# Mutations in a nanobody designed against an AlpA family phage regulatory protein

Target, an AlpA family phage regulatory protein from Comamonadaceae: METEIKPVWIRGAQLRKRWGGMAASTFYDRLKKGAIPKPEYPFGPHTPHWSMAAVVAHEEAARVSV

Starting nanobody, numbered sequentially along the chain: EVQLVESGGGLVQAGDSLRLSCTASGRTVDDYPMAWFRQAPGKEREFVSVISRSIDKTDYADSVRGRFSISADSAKNTVYLQMNSLKPEDTAVYYCAVENEDSDGPFSSPEEYDHWGQGTQVTVSS

Co-folded model of the target and the binder:
Amino acid sequence: METEIKPVWIRGAQLRKRWGGMAASTFYDRLKKGAIPKPEYPFGPHTPHWSMAAVVAHEEAARVSV
Amino acid sequence: EVQLVESGGGLVQAGDSLRLSCTASGRTVDDYPMAWFRQAPGKEREFVSVISRSIDKTDYADSVRGRFSISADSAKNTVYLQMNSLKPEDTAVYYCAVENEDSDGPFSSPEEYDHWGQGTQVTVSS
């Protein structure tokens, strides 16, 4: 099997892994301060998902602002 | 370690109000999603309400929407559940819980929470 799935949505724990294993406390603190894109609820009001488009845009903005 | 202590339960009549409190230690109520669940005799734990200040999320089970209100006091590291217009079917042990760090499931699912209080009994007589 060589199928690569490129998700439109990413979950919080997976996003933390994408960002180098970011600690949950750091992730939540940055969310609270508006330093990380807010989640959306495409599959029900109790399961937060992050748009990969928003994640990639955030990553690009952070990279170029240094 | 993480500890959660509920208080505020009691025996009341239908139509009355109660406010439950859940004081946390070892985790900040502002950072982690926190929820109230309840369990009536012979039933499974049922989602009641969730609050997460970090993602600006507050929600309720349909059975309590419009009657219950969840809030938090950061200075006291405490989450509250204001329960108005209580009904006999609200009778249960109410538990507060804080979400585990690796949770990717729904806020309404009990298995997404790794720390629980001991519960507080709410009894609503007709």

Every structure and effect described here is a computed prediction, with nothing measured in a laboratory.

Step 1. In the variant with Asp30 to Ala, Tyr32 to Leu, Glu101 to Asp and Phe107 to Leu, predicted recognition of the target is poorer than in the starting design, which remains the template (the best design so far). No reliable pose emerges. The original residues contact target Lys32, Ser25 and Tyr28, Arg16 and Ala24, and His46 and Pro48, respectively, so the set may disturb several supports at once.

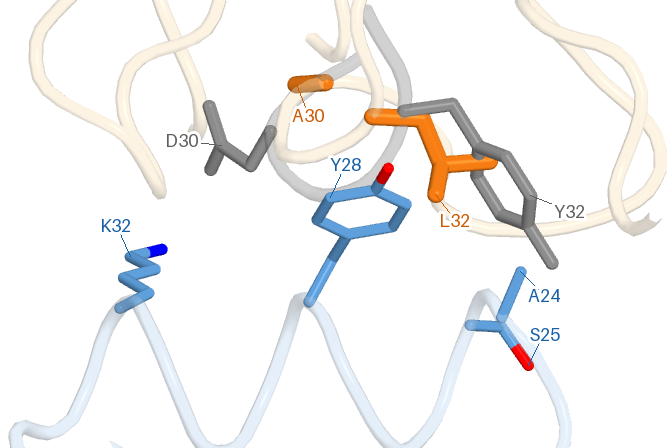
Tyr32 to Leu and Asp30 to Ala near target Ala24, Ser25, Tyr28 and Lys32, with old side chains gray, new ones orange and target residues blue. The close-ups each come from a single predicted structure, whose polar contacts are dashed; a bond that most other predictions lack is treated as absent in the text.

Step 2. The prediction is that Pro33 to Glu, Arg53 to Asn, Asp102 to Asn and Asp104 to Tyr together weaken binding. The variant's placement is uncertain. In the template, Pro33 rests on target Tyr28, Asp102 forms a salt bridge with target Arg16 and Asp104 lies against target Arg11. Removing two acids beside these arginines may contribute.

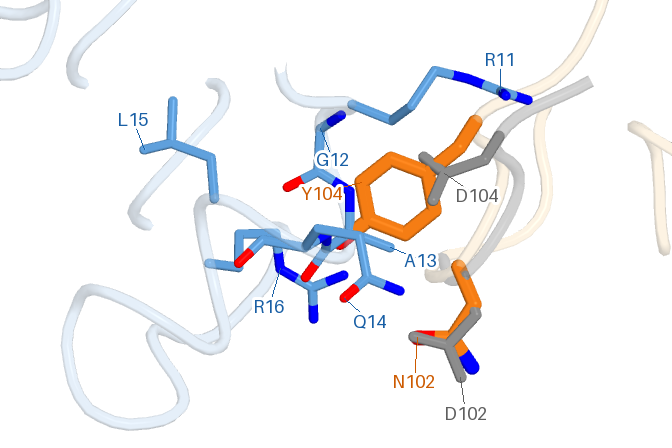
Asp104 to Tyr and Asp102 to Asn, laid onto the earlier design's pose, beside target residues Arg11 to Arg16.

Step 3. Asp31 to Leu, Ile55 to Val, Glu101 to Ile and Asp104 to Tyr are evaluated, and the result is a looser predicted binder than the template. The set removes three acids, including the salt-bridge partner of target Lys32, and shortens the side chain touching target Leu31 and Pro39. Without a dependable pose, the cause stays open.

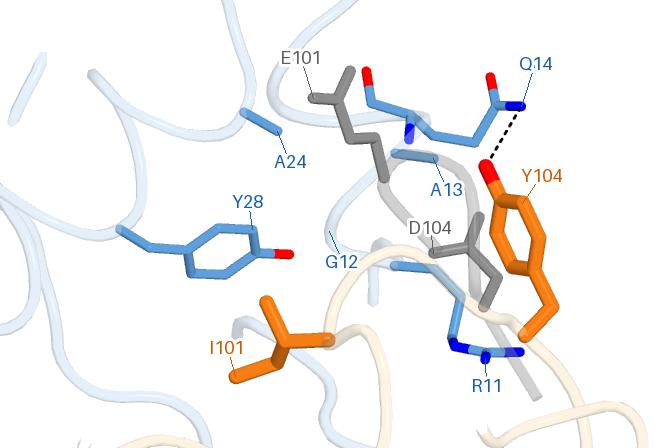
Asp104 to Tyr and Glu101 to Ile near target Arg11, Ala13, Ala24 and Tyr28.

Step 4. In the Lys57 to Arg variant, predicted recognition is poorer than in the template. Lys57, in CDR2, lies against target Tyr41 and hydrogen-bonds to the backbone of target Pro45. Arginine keeps the charge but yields no trustworthy pose, so contacts cannot explain the loss.

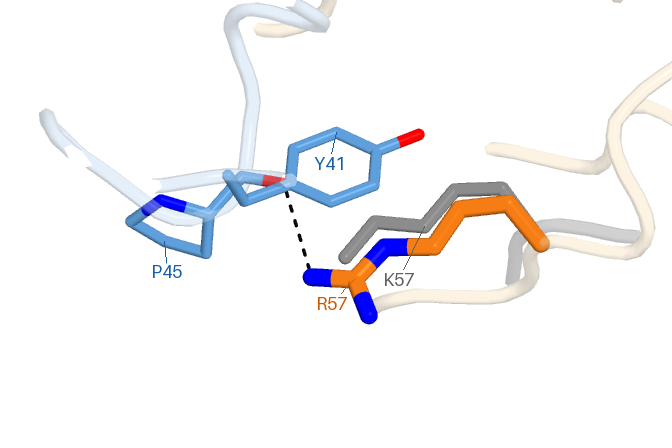
Lys57 to Arg beside target Tyr41 and Pro45.

Step 5. Together, Asp31 to Leu, Ile55 to Leu, Lys57 to Arg and Phe107 to Trp are expected to strengthen binding, and the variant becomes the template. In CDR1, Asp31 bridged to target Lys32 but sat near the like-charged target Asp29. Leucine removes that repulsion and packs against target Tyr28 and Asp29, while binder Asp30 takes over the bridge. In CDR3, Trp107 keeps the contacts with target His46 and Pro48 and also reaches target Tyr41. Leu55 and Arg57 retain their predecessors' contacts. No mutation can be credited individually, and Arg57, unfavorable alone, is at least tolerated here.

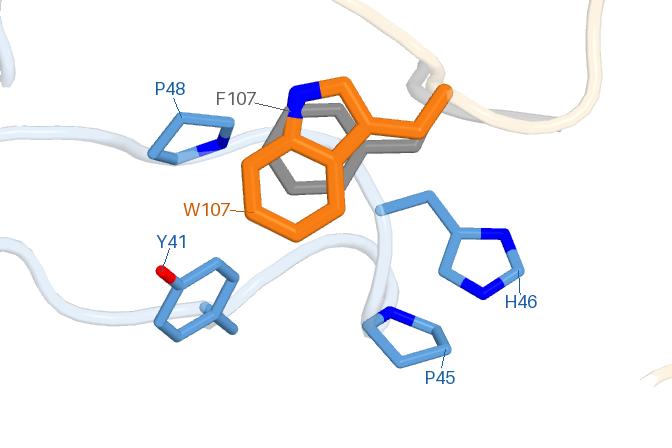
Phe107 to Trp among target Tyr41, Pro45, His46 and Pro48.

Step 6. Glu101 to Pro gives a tighter predicted binder than the template and is carried forward. This CDR3 residue keeps its backbone hydrogen bond to target Arg16 and now also packs against target Ala24 and Tyr28. The ring plausibly supplies nonpolar surface and restrains the loop.

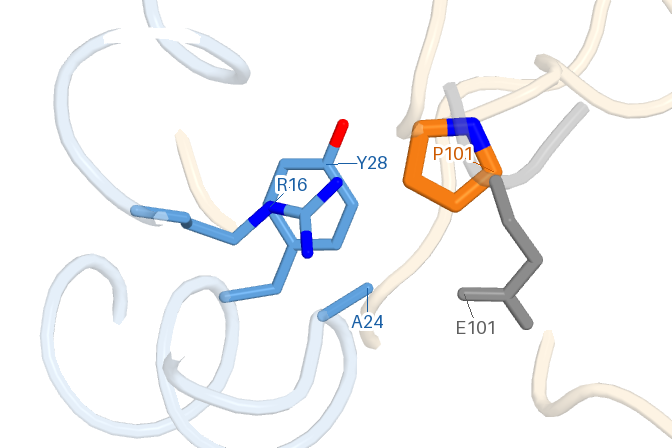
Glu101 to Pro near target Arg16, Ala24 and Tyr28.

Step 7. With Asp30 to Ile, Ser54 to Ala, Gly105 to His and Ser108 to Asp, predicted recognition improves over the template, and all four are kept. Ile30 has no stable target contact, but target Lys32 gains a salt bridge from binder Asp56 and a hydrogen bond from the backbone of binder Arg53. Ala54 still meets target Tyr28, Asp108 still hydrogen-bonds to target His46, and His105 only grazes target Arg11. Binder Pro101 loses target Tyr28, and the contacts single out no cause for the gain.

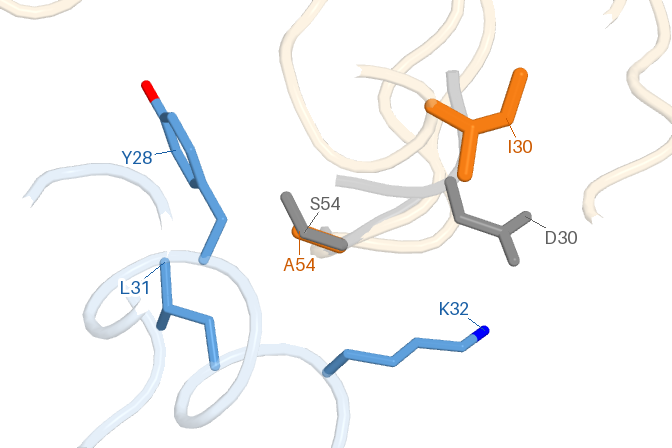
Ser54 to Ala and Asp30 to Ile near target Tyr28, Leu31 and Lys32.

Step 8. The combination of Tyr32 to Asn, Arg57 to Lys, Glu99 to Phe and Pro106 to Ser is predicted to weaken binding greatly. Asn32 keeps target Tyr28 but loses target Ala24 and Ser25. Lys57 lacks arginine's hydrogen bonds to target Tyr41 and Pro45, Phe99 cannot reproduce the one to target Tyr28, and Ser106 scarcely reaches target Thr47. These losses may add up.

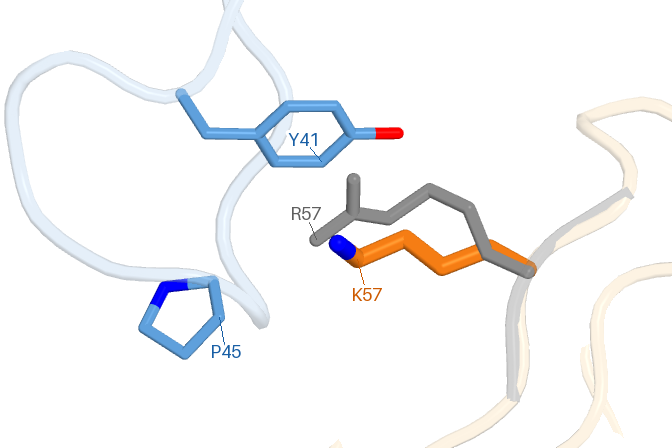
Arg57 to Lys beside target Tyr41 and Pro45.

Step 9. Tyr32 to Asp, Arg53 to Trp, Asp104 to Trp and Pro106 to His give a far looser predicted binder than the template. Shortening residue 32 again forfeits target Ala24 and Ser25, and Trp104 trades the hydrogen bond and packing at target Arg11 for contact with target Gln14. Trp53 adds packing on target Lys32 and His106 retains target Thr47, evidently without compensating.

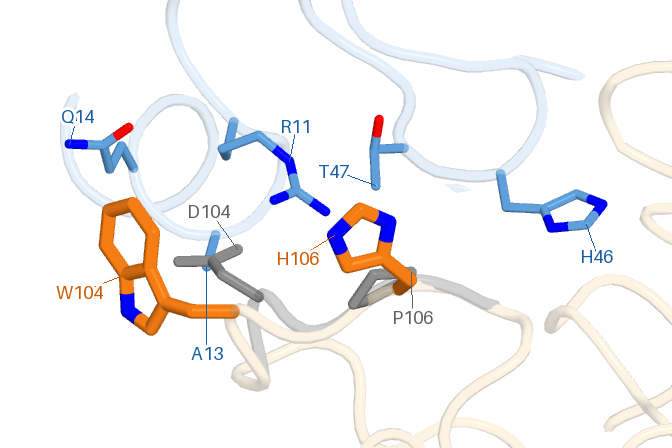
Asp104 to Trp and Pro106 to His near target Arg11, Gln14, His46 and Thr47.

Step 10. In the Trp107 to Met variant, predicted recognition is poorer than in the template. Methionine preserves the backbone hydrogen bond to target His46 and the packing on target His46 and Pro48, although binder framework residue Phe47 loses touch with that histidine. A broad, rigid ring probably fits this loop better than a flexible chain.

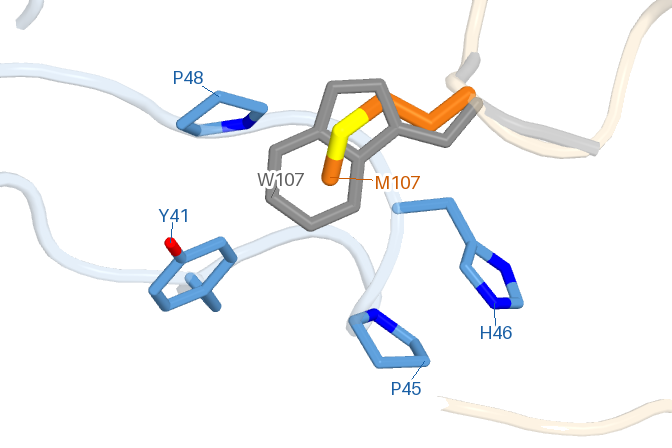
Trp107 to Met among target Tyr41, Pro45, His46 and Pro48.

Step 11. Asp102 to Glu is expected to leave binding about unchanged, and the template keeps aspartate. Both acids form the salt bridge with target Arg16, which suggests that either length serves.

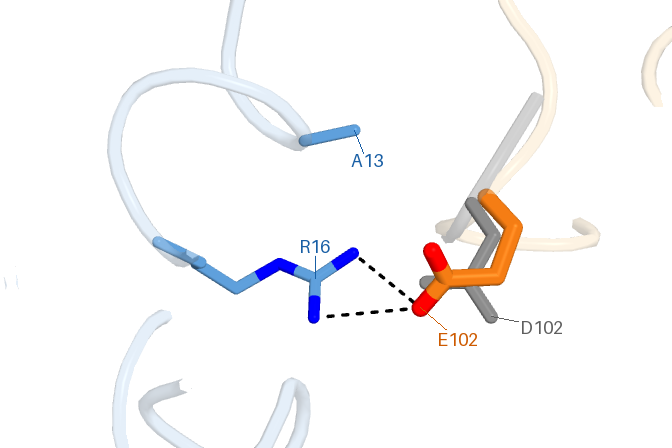
Asp102 to Glu near target Ala13 and Arg16.

Step 12. Ala54 to Ser, Leu55 to Ile, Pro101 to Glu and Trp107 to Phe, all returns to starting residues, give a far looser predicted binder. Each keeps its target partners, but binder Arg57 loses its hydrogen bond to target Tyr41 and binder Pro106 leaves target Thr47. The decline agrees with steps 6 and 10, which favor Pro101 and Trp107.

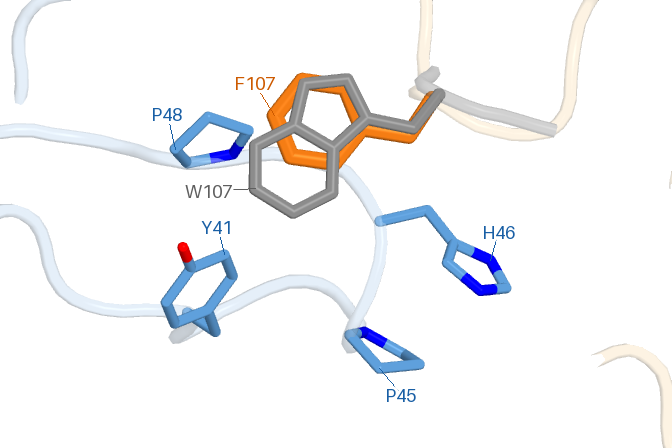
Trp107 to Phe among target Tyr41, Pro45, His46 and Pro48.

Step 13. In the Pro101 to Asp variant, predicted recognition is poorer than in the template. Contacts with target Arg16 and Ala24 persist, so they do not explain the result. That proline outperforms both acids suggests a benefit from rigidity or nonpolar character.

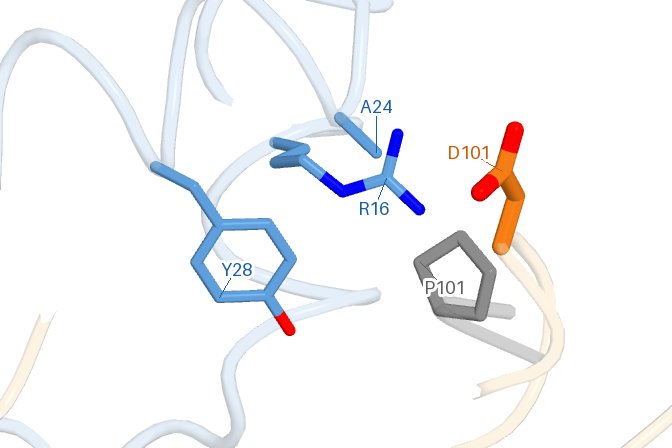
Pro101 to Asp near target Arg16, Ala24 and Tyr28.

Step 14. The prediction is that Ala54 to Ser, Pro101 to Asp, Trp107 to Leu and Asp108 to Ser greatly weaken binding. All four keep their partners and binder Leu55 gains packing, but binder Leu31 loses target Tyr28 and Lys32, and binder Arg53 loses its hydrogen bond to that lysine. Asp101, unfavorable alone, probably accounts for part of the decline.

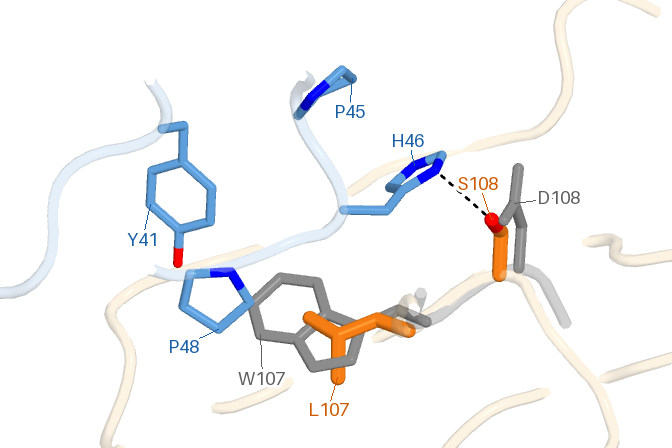
Trp107 to Leu and Asp108 to Ser near target Tyr41, Pro45, His46 and Pro48.

Step 15. Ala54 to Asp gives a far looser predicted binder than the template. This CDR2 residue leaves target Tyr28 for target Lys32, and binder Leu31 loses its packing on target Tyr28, Asp29 and Lys32. A carboxylate seems ill suited to a spot where small, neutral alanine or serine rests on the aromatic ring.

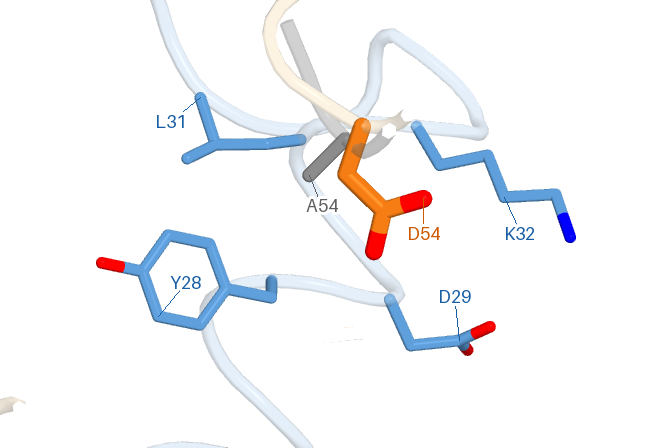
Ala54 to Asp near target Tyr28, Asp29, Leu31 and Lys32.

Step 16. With Tyr32 to His, Arg53 to Gly, Leu55 to Trp and His105 to Ser, predicted recognition is poorer than in the template. Trp55 reaches further, adding target Tyr28, Lys38 and Pro48 and a hydrogen bond to target Tyr41, while Gly53 and Ser105 change little. However, binder Arg57 loses its own bond to that tyrosine, and His32 gives up target Ala24 and Ser25. More contacts at one position do not ensure a better design.

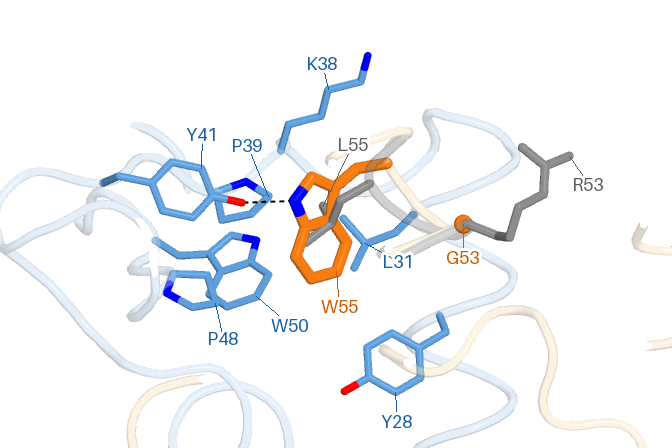
Leu55 to Trp and Arg53 to Gly near target Tyr28, Leu31, Lys38, Pro39, Tyr41 and Pro48.

Step 17. Pro101 to Ser, Asp104 to Gly, Trp107 to Leu and Asp108 to Ser are expected to weaken binding greatly. Ser108 still engages target His46, but Ser101 loses target Ala24 and the bond to target Arg16, Gly104 no longer packs on target Arg11, and Leu107 misses target Pro48. Binder Asp102 switches from target Arg16 to Arg11, suggesting that CDR3 has shifted.

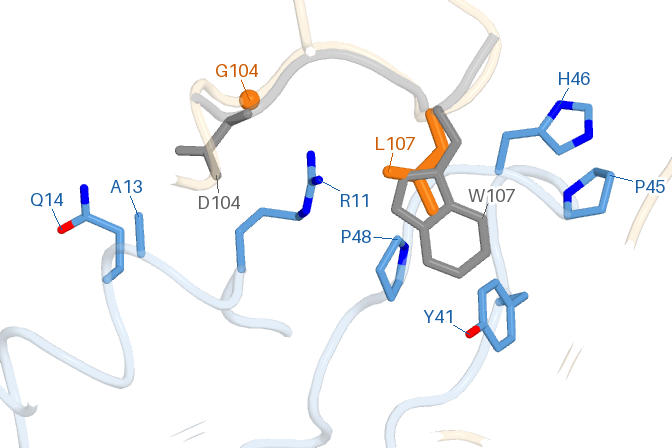
Trp107 to Leu and Asp104 to Gly near target Arg11, Ala13, His46 and Pro48.

The best design is the template from step 7, which carries the mutations of steps 5, 6 and 7. It has a confidently modelled interface and is predicted to bind far better than the starting nanobody.

Final sequence: EVQLVESGGGLVQAGDSLRLSCTASGRTVILYPMAWFRQAPGKEREFVSVISRALDRTDYADSVRGRFSISADSAKNTVYLQMNSLKPEDTAVYYCAVENPDSDHPWDSPEEYDHWGQGTQVTVSS

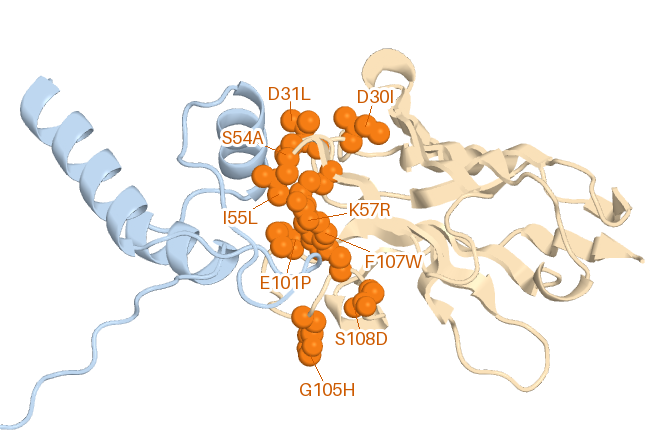
The final complex, with the target pale blue, the binder pale orange and side chains that differ from the start as orange spheres.

Against the target helix bearing Ala24, Tyr28 and Lys32, the predictions favor largely nonpolar packing from binder Leu31, Tyr32, Pro33, Ala54 and Pro101, with Glu99 hydrogen-bonding to the tyrosine and Asp56 pairing with the lysine. Along target Pro39 to Pro48, they favor a large aromatic at binder position 107, supported by Leu55 and by hydrogen bonds from Arg57 to target Tyr41 and from Asp59 and Asp108 to target His46. Target Arg16 accepts either acid at binder position 102, and target Arg11 is met by Asp104.

Single mutations support Pro101, Trp107 and Ala54 most directly, and argue against an acid at 54 or 101 and methionine at 107. The predictions also disfavor smaller residues at 32 and replacement of Asp104, although these are tested only alongside other mutations.